A proline in an exposed strand sits at the center of this site, with several binder side chains gathered around it. The target is an acetyltransferase (GNAT) domain-containing protein from Acetobacteraceae, and the binder is a 125-residue nanobody.

Target sequence: MTPLIRPLQPEEMPALVALHAASFAALATAAYPPELVPAYTAMLNAPDYAPEVLASDLWVAEGAGTLLGSAGWGSQEGEVARIRKVFVHPDAARQGLATRLVRAAEDRARTAGHRRFVLRAYLGAVPFYESLGYVADRPGERPLGGGLSMPVLFMRKG

Starting nanobody: QVQLVESGGGSVQAGGSLRLSCAASGSTDSINAMGWFRQAPGKEREGVAALFISVPFTYYANSVKGRFTVSLDNAKNTVYLQMNSLKPEDTALYYCAANGKYYTRISNWQYASYWGQGTQVTVSA

In silico complex, binder last:
Amino acid sequence: MTPLIRPLQPEEMPALVALHAASFAALATAAYPPELVPAYTAMLNAPDYAPEVLASDLWVAEGAGTLLGSAGWGSQEGEVARIRKVFVHPDAARQGLATRLVRAAEDRARTAGHRRFVLRAYLGAVPFYESLGYVADRPGERPLGGGLSMPVLFMRKG
Amino acid sequence: QVQLVESGGGSVQAGGSLRLSCAASGSTDSINAMGWFRQAPGKEREGVAALFISVPFTYYANSVKGRFTVSLDNAKNTVYLQMNSLKPEDTALYYCAANGKYYTRISNWQYASYWGQGTQVTVSA
């Protein structure tokens, strides 16, 4: 059964947060110190997370009533689109779903007039984005609160 | 604040080797990542290799894997790029980059990227 890629419905926010938490926890095991998982989870449950999600053009992948992944985009300065909120449930990993989600988000951004893409790659996802034509732009960090931060690689395409 | 000074660029025949060095000075305790980026004429800057201090992760661009090695001497605050089996396509201005925190207000941290002036690498056929 091929998952359906469709816009997020706002009432699905609790399921989306659960998806994001499960995806990050699986990703973090290989790439980050374990204390980052609770810090990331706290960020996902903060009151500003849902408005941040809803401010982007975010779509989800659904199979049999279950959210299996997400990807979205938002405008940046200078006609650049930021690809964001790319998560795939660990049980749906390795099935090309992240590729479909990211390419769909890029296509929507192209239709809106953007041909340059940027993103903040969690280190475990860097090979995936390279397979989609992204190149490293600069190293960086993402603040998580409580004095913690997460090393990332900023990447670009176009 | 952090200053980055590159050295070791030059001209070499295809198949040759060069070793680039980048010495960091200033507030170097704030550095969390260091790496190498390059820009060829008429092209946009691209990442070559990078190290992250807080995690055991090393980035290499696919075009240089197996040929280039990035390493860090923490005692000297110096990152190196060993470039072997050089090709004309490696011709570019090579920049050292670092990322780290800096304190802009009494209660806030900001993140900054620092860049060197670049060192030219030219590989002739």

That proline is the target's P139, touched by the binder's A33, F37, F52 and N99. Numbering runs sequentially along each chain, not by an antibody scheme. Every structure and outcome here is a computed prediction, and none comes from an experiment. Each trial makes replacements in the working design, the best nanobody so far.

## Trial 1

What do F to W at position 52, V to I at position 55 and F to Y at position 57 do to binding?

Prediction: They weaken it greatly.

In CDR2, F52 rests against the target's L123, P139, P151 and V152, V55 against its P33 and P151, and F57 against its L123 and V126. With all three enlarged, the nanobody has no reliable placement. Crowding of this nonpolar patch is plausible, though no single replacement can be blamed.

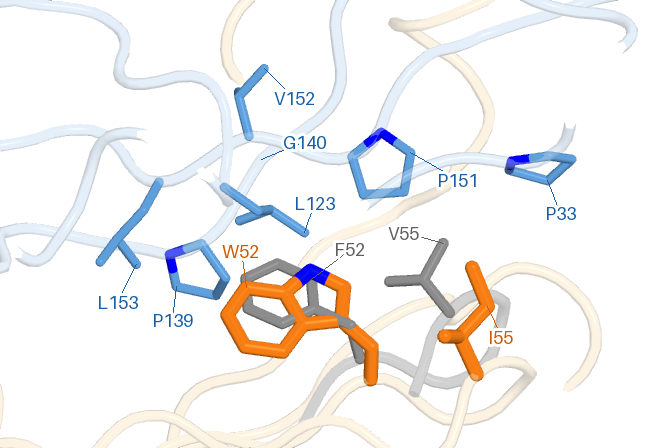
F to W at position 52 and V to I at position 55 on the earlier pose, with old side chains gray, new ones orange and target residues, including P33, L123 and P151, blue. Only one of the repeated predictions is pictured each time, with dashes for its possible hydrogen bonds; the text counts only contacts that most of the models share.

## Trial 2

Is combining N to H at position 32, F to M at position 52 and V to Y at position 55 an upgrade?

Prediction: No, a severe downgrade.

N32 in CDR1 hydrogen-bonds to the target's E141. The variant alters that donor and reshapes two nonpolar CDR2 contacts at once. Its pose is uncertain, and the effects cannot be separated.

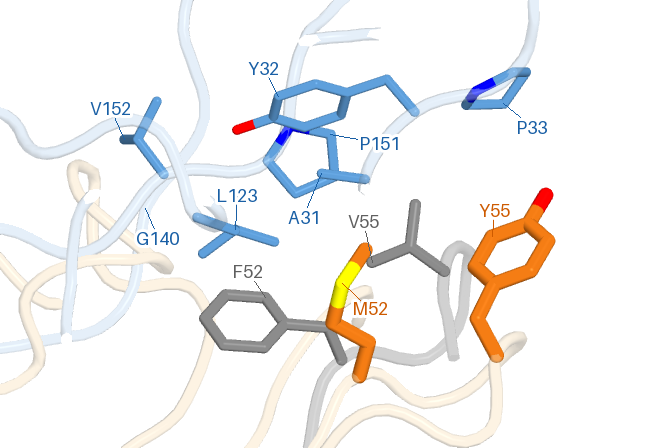
V to Y at position 55 and F to M at position 52, overlaid on the earlier pose near target P33, L123 and P151.

## Trial 3

Does K to T at position 101 undermine what the working design does well?

Prediction: Yes, badly.

K101 in CDR3 only grazes the target's E141 and G147, yet the threonine variant finds no convincing fit. Losing positive charge near a glutamate might matter, but such light contacts explain little.

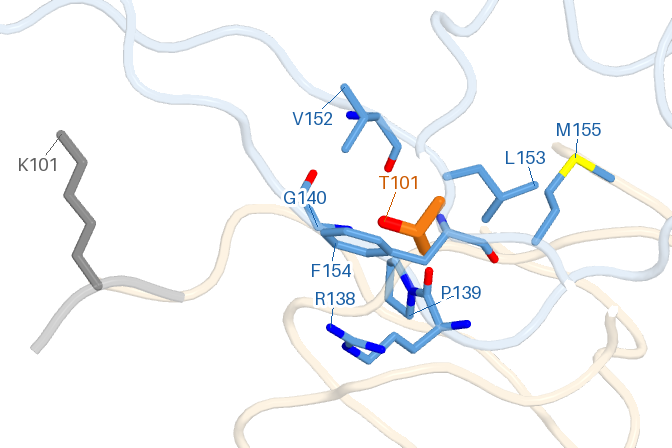
K to T at position 101, set on the earlier pose with target R138, P139 and G140.

## Trial 4

Briefly, what effect should we expect from S to A at position 54?

Prediction: Binding is expected to diminish sharply.

The binder's S54 just brushes the target's P151. Removing its hydroxyl leaves the complex in doubt, which that contact does not account for.

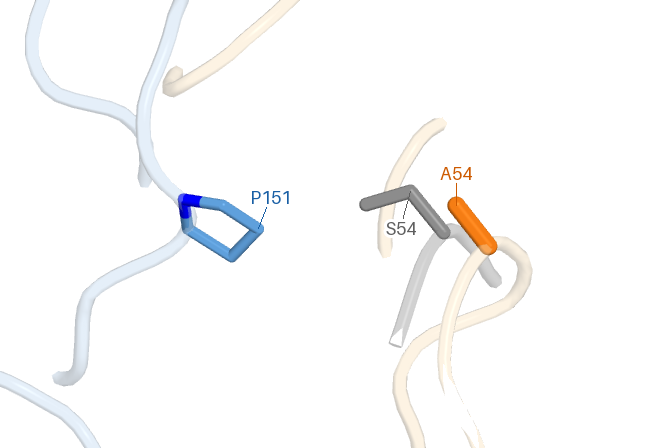
S to A at position 54, on the earlier pose beside target P151.

## Trial 5

Imagine changing only F to G at position 52. How would affinity compare?

Prediction: Much lower than the working design's.

Glycine removes the ring lying against the target's L123, P139, P151 and V152, and no dependable pose remains. It probably leaves a hydrophobic gap and loosens the backbone.

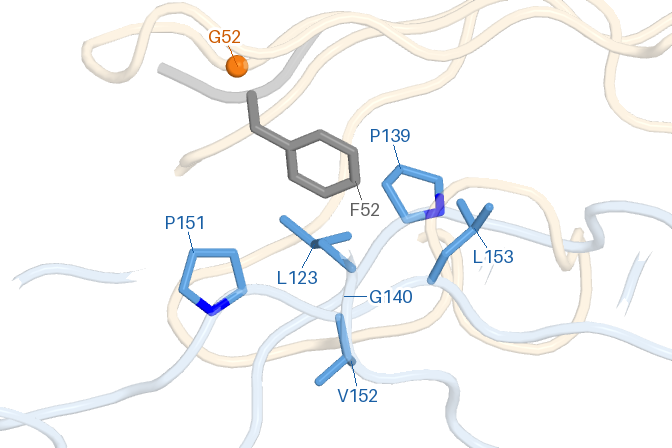
F to G at position 52, on the earlier pose among target L123, P139, P151 and V152.

## Trial 6

What does N to R at position 32 do to binding?

Prediction: It weakens binding drastically.

Arginine could in principle turn the hydrogen bond with the target's E141 into a salt bridge, but the variant cannot be placed with confidence. The side chain may be too long for the space.

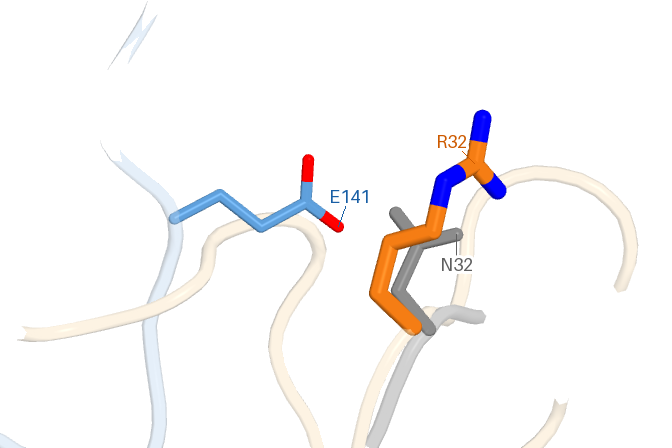
N to R at position 32, on the earlier pose beside target E141.

## Trial 7

Is S to I at position 54 an upgrade?

Prediction: No, a steep downgrade.

A faint touch on the target's P151 gives way to an unsettled pose. Both alanine and isoleucine fare poorly, so serine's polarity may help shape CDR2.

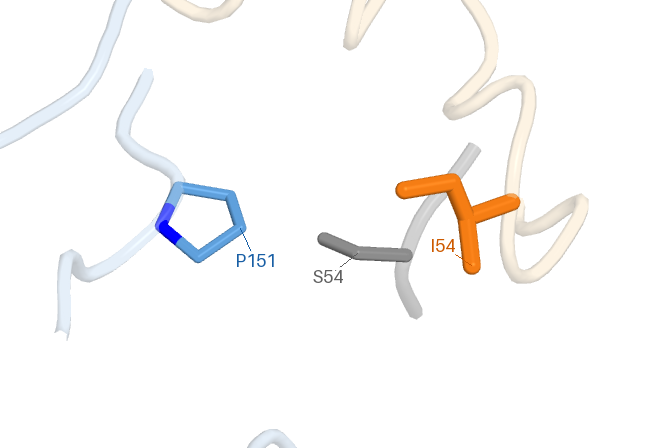
S to I at position 54, overlaid on the earlier pose by target P151.

## Trial 8

Do F to Y at position 57, Y to S at position 59 and Y to W at position 111 undermine the working design?

Prediction: Yes, severely.

The binder's Y59 lies against the target's V126, E130, A136 and L153 and hydrogen-bonds to that glutamate. F57 covers target L123 and V126, while Y111 meets target E141 and P143. No clear arrangement survives. Losing the Y59 ring is a likely cost, though this trial does not isolate it.

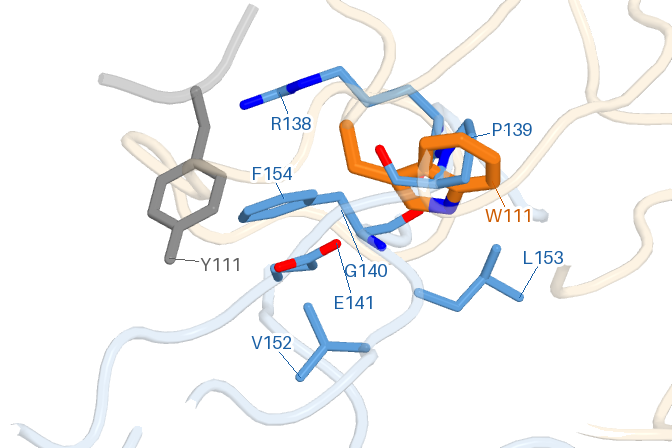
Y to W at position 111, on the earlier pose with target P139, G140 and E141.

## Trial 9

In short, what is the expected effect of N to S at position 32?

Prediction: It should enhance binding.

Like asparagine, serine touches the target's E141 and hydrogen-bonds to it, so the contacts alone do not explain the gain. Given arginine's result, a compact donor may fit best. S32 joins the working design.

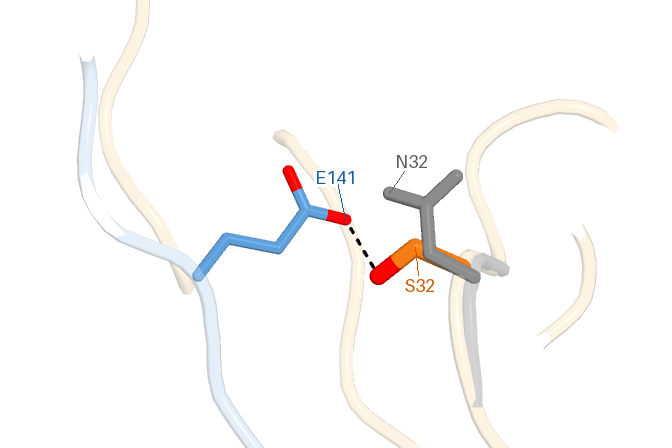
N to S at position 32, beside target E141.

## Trial 10

Picture V to I at position 55, F to L at position 57 and N to W at position 99. How would affinity compare?

Prediction: It would be far lower.

V55 now touches the target's Y32, P33 and P151, F57 its L123 and V126, and N99 its P139 and G140. The variant has no trustworthy pose. Tryptophan may crowd the strand, but either CDR2 replacement could also contribute.

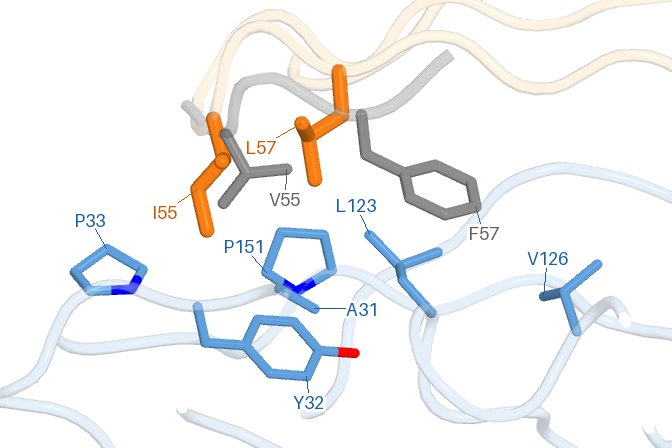
V to I at position 55 and F to L at position 57, on the earlier pose near target Y32, P33, L123 and V126.

## Trial 11

What does F to W at position 52 do to binding by itself?

Prediction: It weakens binding greatly.

Phenylalanine fits between the target's L123 and P151, whereas tryptophan leaves the placement uncertain. With glycine also faring poorly, this spot seems to need a ring of limited size.

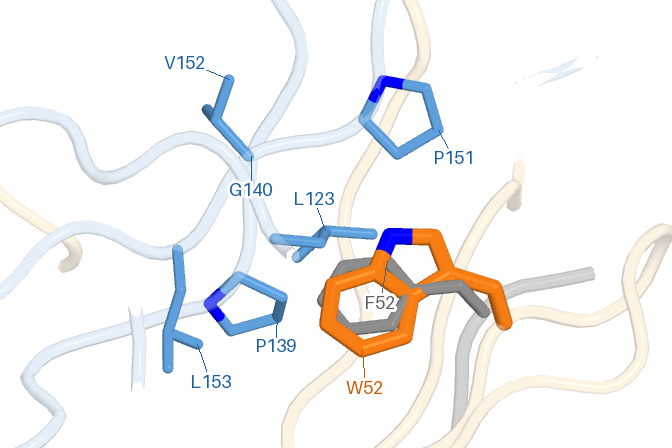
F to W at position 52, on the earlier pose among target L123, P139 and P151.

## Trial 12

Is S to W at position 113 an upgrade?

Prediction: No, a major downgrade.

S113 in CDR3 skims the target's R138 and P139. Tryptophan yields no reliable complex, perhaps because there is little room beside the strand.

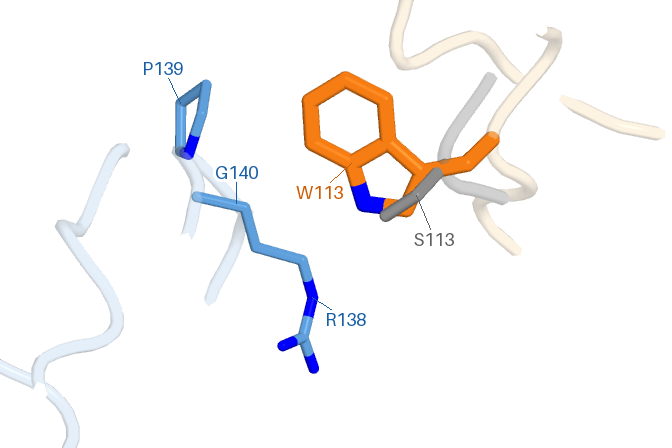
S to W at position 113, near target R138, P139 and G140.

## Trial 13

Does Y to L at position 59 undermine the working design?

Prediction: Yes, heavily.

Leucine is hydrophobic, but lacks the hydroxyl that bonds to the target's E130 and the flat ring against its V126, A136 and L153. Either loss could explain why the pose becomes doubtful.

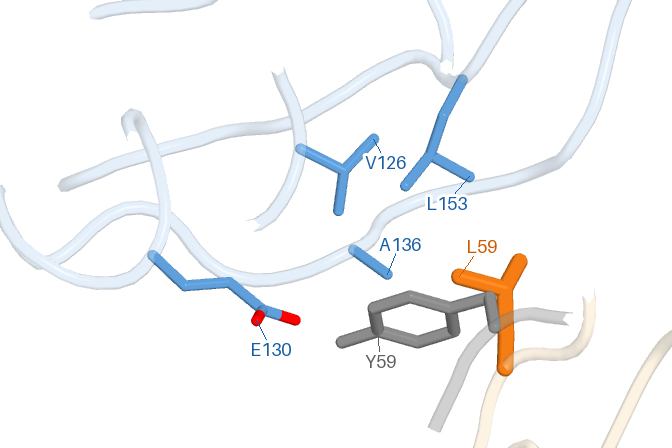
Y to L at position 59, among target V126, E130, A136 and L153.

## Trial 14

What should W to F at position 109 do?

Prediction: It is expected to enhance binding.

W109 in CDR3 leans on the target's P143, while phenylalanine makes no lasting target contact here. Contacts therefore do not explain the improvement, although a smaller ring may let the loop settle. F109 is carried forward.

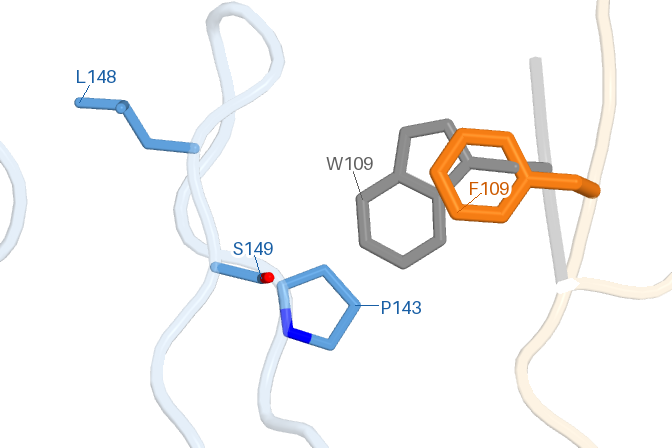
W to F at position 109, near target P143, L148 and S149.

## Trial 15

Suppose the only difference is Y to K at position 59. How would affinity compare?

Prediction: Far below the working design's.

Lysine might pair with the target's E130, as tyrosine's hydroxyl does, yet no convincing fit emerges. Together with leucine's result, this suggests that the target's V126, A136 and L153 favor an aromatic ring, with a polar tip reaching the glutamate.

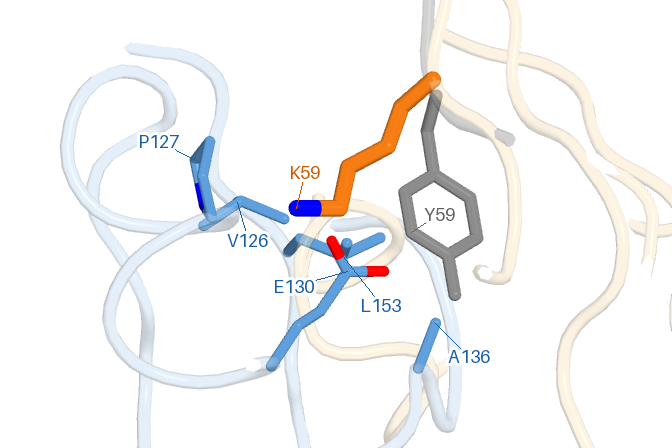
Y to K at position 59, on the earlier pose near target V126, E130 and L153.

## Trial 16

What do A to S at position 33, Y to P at position 102 and Q to N at position 110 do to binding?

Prediction: They weaken it sharply.

The binder's A33 touches the target's P139, while Y102 and Q110 have no consistent target partner. The variant's placement is unclear. Proline restricts the backbone and may distort CDR3, but it is not tested alone.

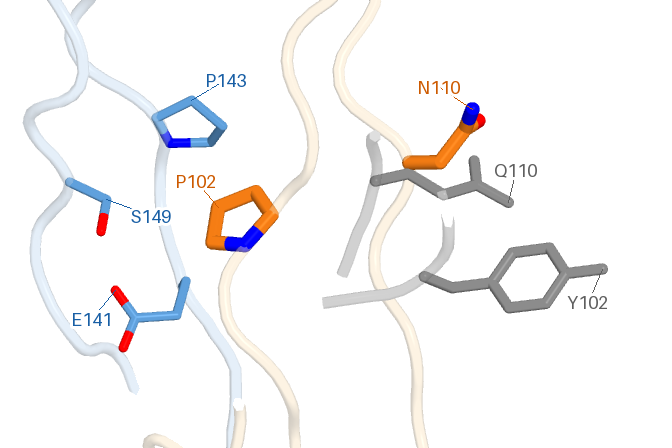
Y to P at position 102 and Q to N at position 110, on the earlier pose with target E141, P143 and S149.

## Trial 17

Is combining A to S at position 33, N to A at position 99 and Q to N at position 110 an upgrade?

Prediction: Yes, an upgrade.

S33 eases off the target's P139, A99 keeps asparagine's contacts with target P139 and G140, and position 110 still has no steady partner. Elsewhere, the binder's A97 gains contact with target P139, K101 hydrogen-bonds to the backbone of target G147, and S113 to target R138. F52 loses touch with target P139 and V152.

A smaller residue at 99 may let CDR3 sit closer, though credit belongs to the set. Two of these replacements also appear in trial 16, which adds suspicion to the proline there. All three are kept.

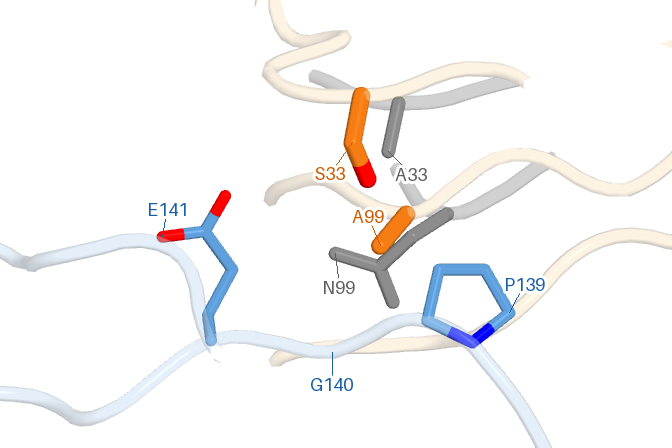
N to A at position 99 and A to S at position 33, beside target P139, G140 and E141.

## What this target wants

The best design comes from trial 17. It carries S32, S33, A99, F109 and N110, and is predicted to bind far better than the starting nanobody, with a confidently modelled interface.

Final sequence: QVQLVESGGGSVQAGGSLRLSCAASGSTDSISSMGWFRQAPGKEREGVAALFISVPFTYYANSVKGRFTVSLDNAKNTVYLQMNSLKPEDTALYYCAAAGKYYTRISNFNYASYWGQGTQVTVSA

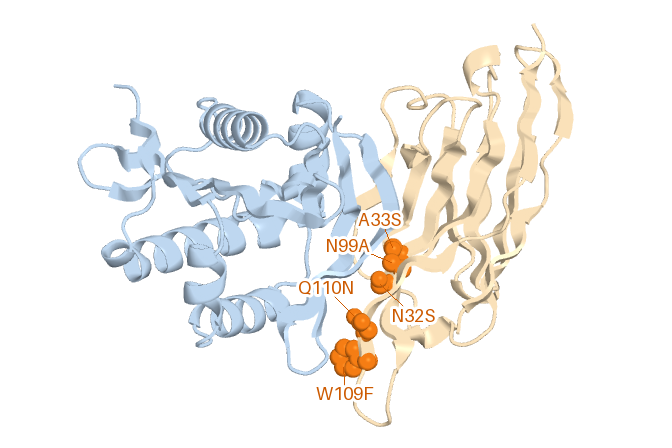
The final complex, with the target pale blue, the binder pale orange and side chains that differ from the start as orange spheres.

The predictions favor closely fitted CDR2 side chains on the target's nonpolar patch: F52 on its L123 and P151, V55 on its A31, Y32 and P151, and F57 on its L123 and V126. The binder's Y59 supplies both a ring and a hydrogen bond to target E130.

Along the target's central strand, they favor small binder residues: S32 bonding to its E141, A97 and A99 against its P139, and S113 bonding to its R138. Farther along, K101 and F109 reach target G147, and Y111 covers target E141, P143 and S149.

The framework also contributes, though no trial varies it. F37 lies along target A136 to P139, W115 meets target R138, and G47 pairs backbones with target A136. Salt bridges join E44 to target R116 and R156, and R45 to target D137.

The predictions argue against tryptophan at binder positions 52 and 113, arginine at 32, and removing the ring at 52 or 59. They also favor keeping S54 and K101, a reminder that a residue with little contact can still be costly to replace.